# Designing a nanobody against a Shewanella DUF4406 protein

The target is a DUF4406 domain-containing protein from Shewanella.

Target sequence: MITTYIAGPISGNVEANKQAFFKAAEQLAETGRVVLHSAGLPFGLTEPQYMDICYAMIRACNEIVMLPGWRRSAGATAEYYYAKKIGIKIVFVPTGIDIERGMSLVS

Starting nanobody, numbered sequentially rather than by an antibody scheme: EVQLVESGGGLVQPGGSLRLSCAASGFTFSDAFMSWVRQAPGKGLEWVATILEDGSYSDYVDSVQGRFTISRDNAKKSLYLQMNSLRAEDTAVYYCARDKPNDGPGDLGIDKRGQGTLVTVSS

Every structure here is computed, and every statement about binding is inferred from those models, not measured.

## CDR2 and the neighbouring loops

Q: What happens when the starting nanobody takes E53D and D54Y in CDR2, plus L108D in CDR3?

A: This variant is expected to be a much weaker binder. In the parent, the best design so far, E53 and D54 form salt bridges with target K84, and the L108 backbone hydrogen-bonds to target R72. The variant cannot be placed reliably. Shortening one acid and removing the other may disrupt the lysine pairing.

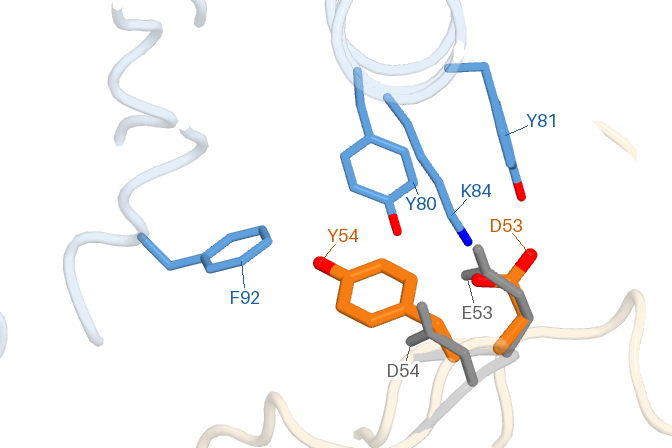
E53D and D54Y overlaid on the parent's pose near target Y80, Y81, K84 and F92, with old side chains gray, new ones orange and target residues blue. The close-ups each come from a single predicted structure, whose polar contacts are dashed; a bond that most other predictions lack is treated as absent in the text.

Q: How do L52W and Y57A in CDR2 fare with G109V in CDR3?

A: They are predicted to diminish binding sharply. The parent's L52 nestles against target W70, Y80 and F92, its Y57 rests on F92, and its G109 grazes target R72. No dependable pose emerges. Tryptophan may crowd the aromatic patch while alanine leaves its edge bare.

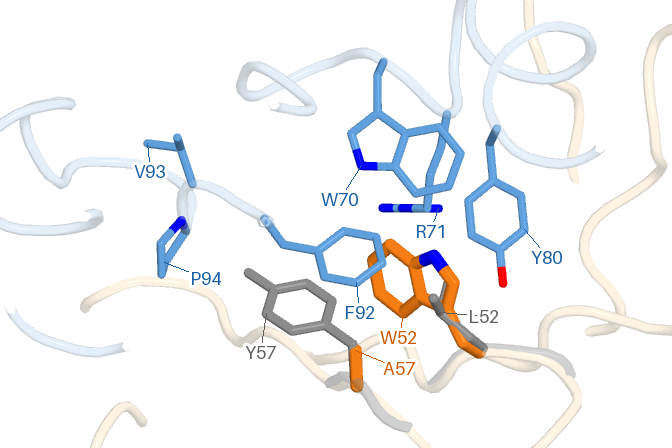
L52W and Y57A overlaid on the parent's pose near target W70, Y80 and F92.

Q: What does E53I do alone?

A: A much weaker binder is expected. Besides pairing with target K84, the parent's E53 packs against and hydrogen-bonds to target Y80. Isoleucine can supply neither charge nor a side-chain hydrogen bond, a likely explanation, although the variant's placement is uncertain.

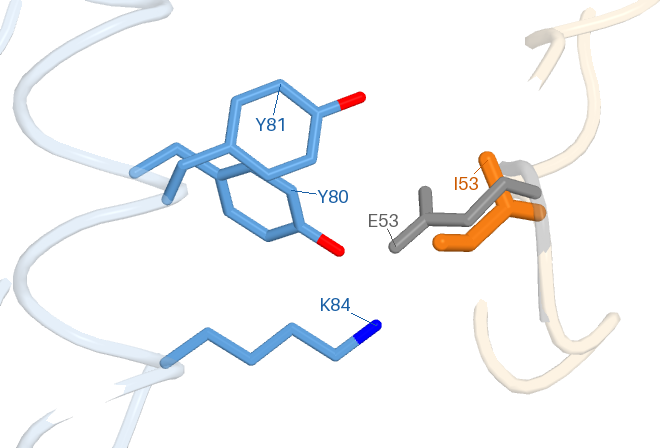
E53I overlaid on the parent's pose near target Y80, Y81 and K84.

Q: What follows from T50E, D54Y and D59H, all in CDR2?

A: The combination is predicted to diminish binding. In the parent, T50 hydrogen-bonds to target R71, D54 pairs with target K84, and D59 hydrogen-bonds to target T95. Three polar contacts are altered at once, and without a trustworthy pose none can be singled out.

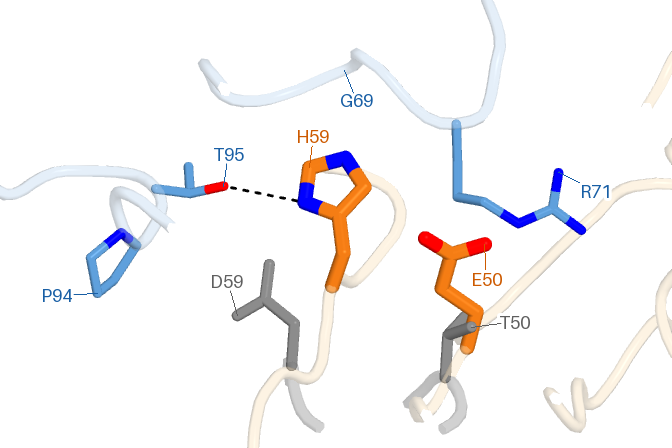
D59H and T50E with target G69, R71, P94 and T95.

Q: Suppose three acids become aromatic, through E53F, D54W and CDR3's D103W?

A: The result is expected to be a weaker binder. These rings cannot reproduce the parent's salt bridges to target K84, and its hydrogen bond from D103 to the target's A74 backbone is also at risk. The modelling does not establish where the rings would sit.

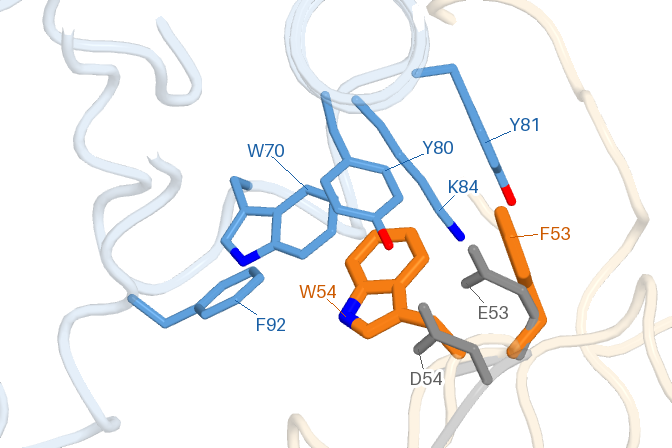
D54W and E53F overlaid on the parent's pose near target Y80, K84 and F92.

Q: What is the effect of Y57A by itself?

A: It is predicted to diminish binding. Alanine removes the ring that lies against target F92, and the variant has no well-defined pose. This suggests that aromatic packing here helps seat CDR2.

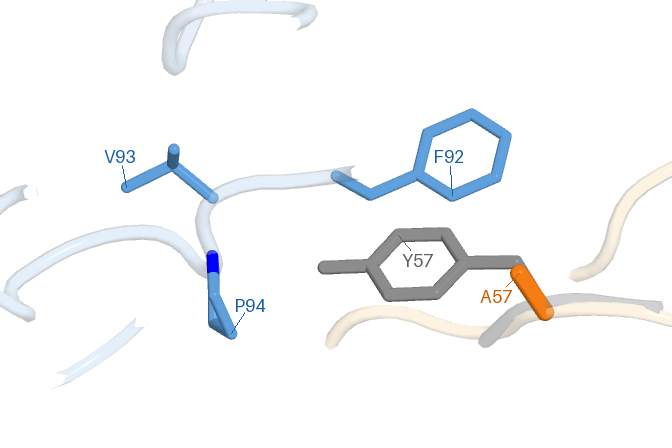
Y57A overlaid on the parent's pose near target F92, V93 and P94.

Q: What is the effect of Y57F by itself?

A: It is predicted to boost binding, and this variant becomes the parent. Binder F57 keeps the contact with target F92 and adds one with target P94. Dropping the hydroxyl may let the ring settle more closely against these nonpolar side chains.

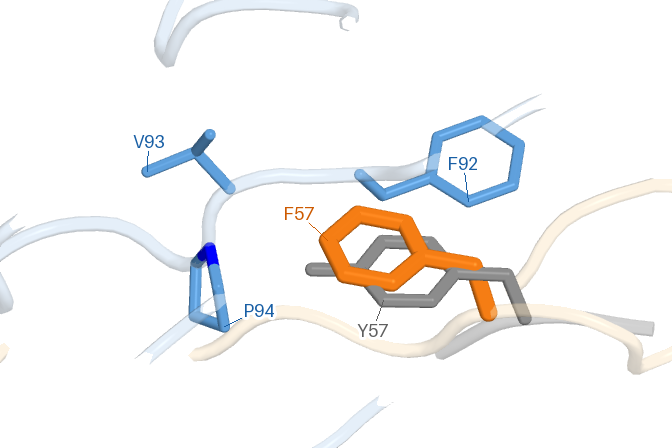
Y57F with target F92, V93 and P94.

Q: With F57 in place, what comes of F33Q in CDR1, L52W in CDR2 and D99E in CDR3?

A: This is expected to be a much weaker binder. The parent's F33 contacts target W70, R71, Y80 and Y81, while its D99 pairs with target R71 and R72. No convincing complex is found. Losing the ring or enlarging binder L52 could spoil the aromatic packing, but neither change is isolated.

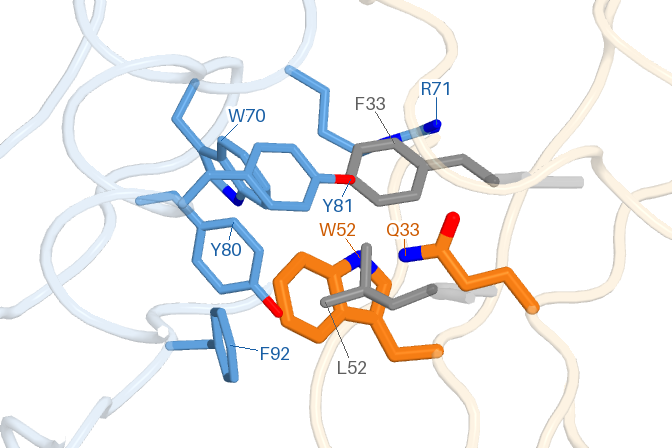
L52W and F33Q with target W70, R71, Y80, Y81 and F92.

Q: How does the single CDR2 mutation D59T fare?

A: It is predicted to diminish binding greatly. The parent's D59 lies against target P94 and T95, hydrogen-bonding to both the backbone and side chain of T95. The variant's pose is unresolved, but a neutral hydroxyl probably cannot replace two carboxylate oxygens.

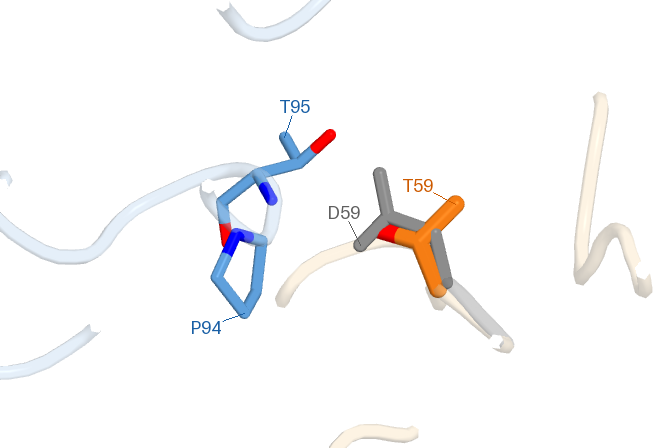
D59T overlaid on the parent's pose near target P94 and T95.

## CDR3 and the target's arginine loop

Q: What does D107G in CDR3 do?

A: The variant is expected to be a stronger binder, so D107G joins Y57F in the parent. Either residue only brushes target R72. Elsewhere, binder N102 shifts its packing from target R72 to A74, binder D99 loses its salt bridge to target R71, and binder P101 leaves target T77. Glycine may let the loop rearrange, but these contacts do not clearly explain the gain.

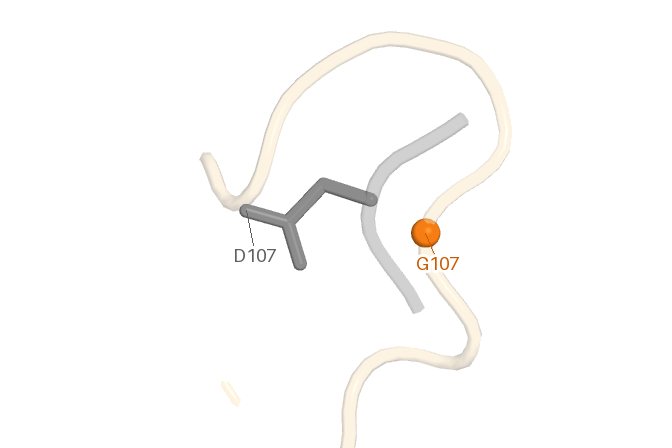
D107G, with no target residue close enough to be drawn.

Q: What about D31K in CDR1 with N102G and G109L in CDR3?

A: Together they are predicted to diminish binding steeply. Binder position 31 still skims target Y81, while position 109 loses its faint contact with target R72. Binder G102 keeps the backbone hydrogen bond to target R71 but lacks asparagine's bond and packing with target A74. Binder D99 also trades target R72 for R71, among other shifts, so the cause may be distributed.

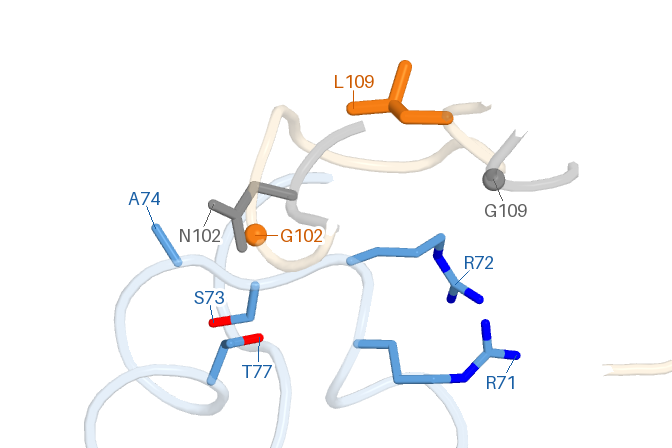
N102G and G109L with target R71, R72, S73, A74 and T77.

Q: How does the parent respond to D31L, D99I and P105A?

A: A far weaker binder is expected. The parent's D31 only grazes target Y81, as its P105 does target S11 and G12, whereas its D99 forms a salt bridge with target R72. Losing that charge is a plausible cause, though removing proline could also loosen CDR3. No reliable pose is available to check.

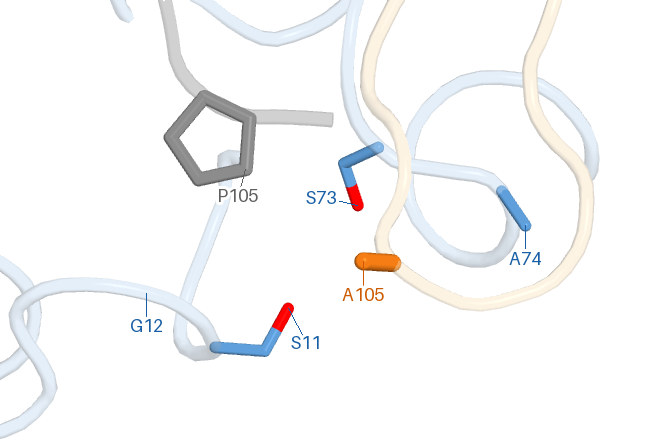
P105A overlaid on the parent's pose near target S11, G12, S73 and A74.

Q: What happens with N102W alone?

A: This mutation is predicted to diminish binding severely. Binder W102 packs against target S73 and A74 and hydrogen-bonds to the target's R72 backbone, but asparagine's bonds to the R71 and A74 backbones disappear. The bulky ring may keep the two loops from fitting together well.

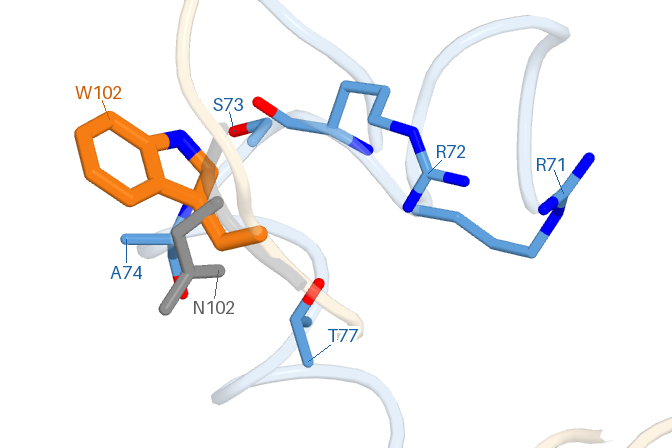
N102W with target R71, R72, S73, A74 and T77.

Q: What results from D59S in CDR2 with D103Y and P105T in CDR3?

A: The variant is expected to be a much weaker binder. In this parent, D59 pairs with target R71 while holding target T95, and D103 pairs with target R72. The variant cannot be docked with confidence, and removing two acids that face arginines probably matters more than changing the binder's peripheral P105.

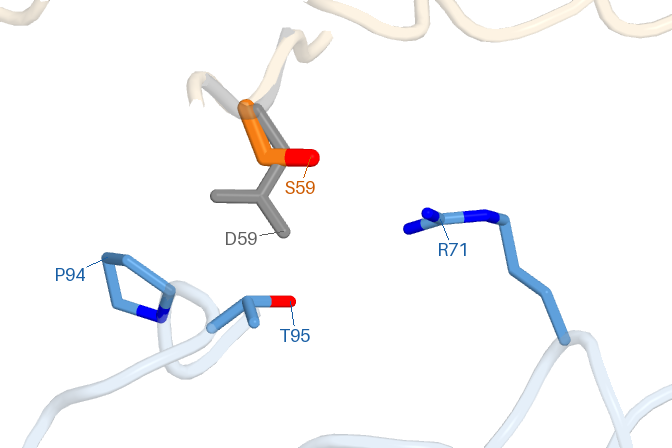
D59S overlaid on the parent's pose near target R71, P94 and T95.

Q: What happens with N102S alone?

A: It is predicted to diminish binding. Binder S102 makes a backbone hydrogen bond with target S73 in place of asparagine's contacts with target R71 and A74. The salt bridge to target R71 passes from binder D59 to D99, and binder P101 and D103 regain target T77 and A74, respectively. These gains apparently do not offset the losses.

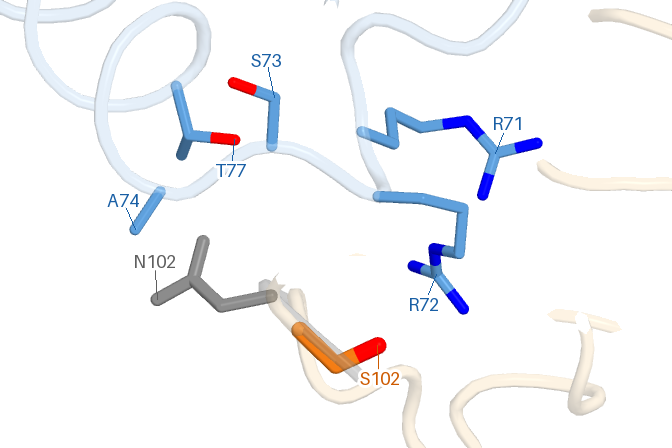
N102S with target R71, R72, S73, A74 and T77.

Q: What happens with D99E, N102S and G104D together?

A: The trio is predicted to boost binding, and all three are kept. Binder E99 forms salt bridges with both target R71 and R72, where the shorter D99 reaches only R72. Backbone hydrogen bonds link binder S102 to target S73 and A74, and binder D104 to target R72, which glycine only brushes. Binder T50, P101 and D103 recover contacts, while binder D59 loses target R71. Since N102S alone is unfavorable, the gain presumably depends on D99E, G104D or their interplay with serine.

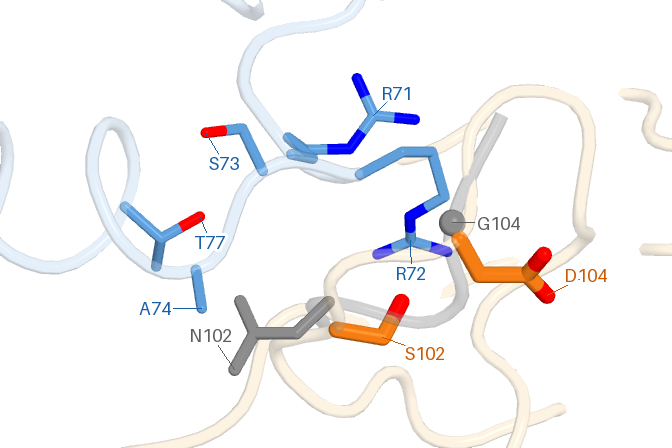
N102S and G104D with target R71, R72, S73, A74 and T77.

## The whole interface

The best design carries Y57F, D99E, N102S, G104D and D107G. Its interface is modelled with confidence, and it is expected to be a much stronger binder than the starting nanobody.

Final sequence: EVQLVESGGGLVQPGGSLRLSCAASGFTFSDAFMSWVRQAPGKGLEWVATILEDGSFSDYVDSVQGRFTISRDNAKKSLYLQMNSLRAEDTAVYYCAREKPSDDPGGLGIDKRGQGTLVTVSS

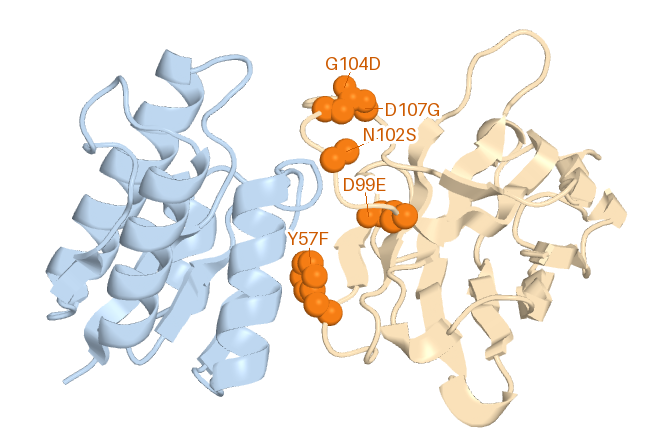
The final complex, with the target pale blue, the binder pale orange and side chains that differ from the start as orange spheres.

The predictions favor nonpolar packing over the target's aromatic patch: binder F33 and L52 against target W70 and Y80, and binder F57 against target F92 and P94. At position 57, phenylalanine outperforms tyrosine, which outperforms alanine.

Around that patch they favor acids, with binder E53 and D54 facing target K84, binder D59 holding target T95, and binder E99 spanning target R71 and R72. Binder T50 adds a hydrogen bond to R71. CDR3 does best following the target's R72 to A74 stretch through backbone hydrogen bonds, with glycine at 107 and with S102 accompanied by E99 and D104.

They argue against swapping the interface acids for neutral residues, removing the ring at 57, or placing tryptophan at 102. Tryptophan at 52 and glutamine at 33 also look unfavorable, though both appear only alongside other mutations.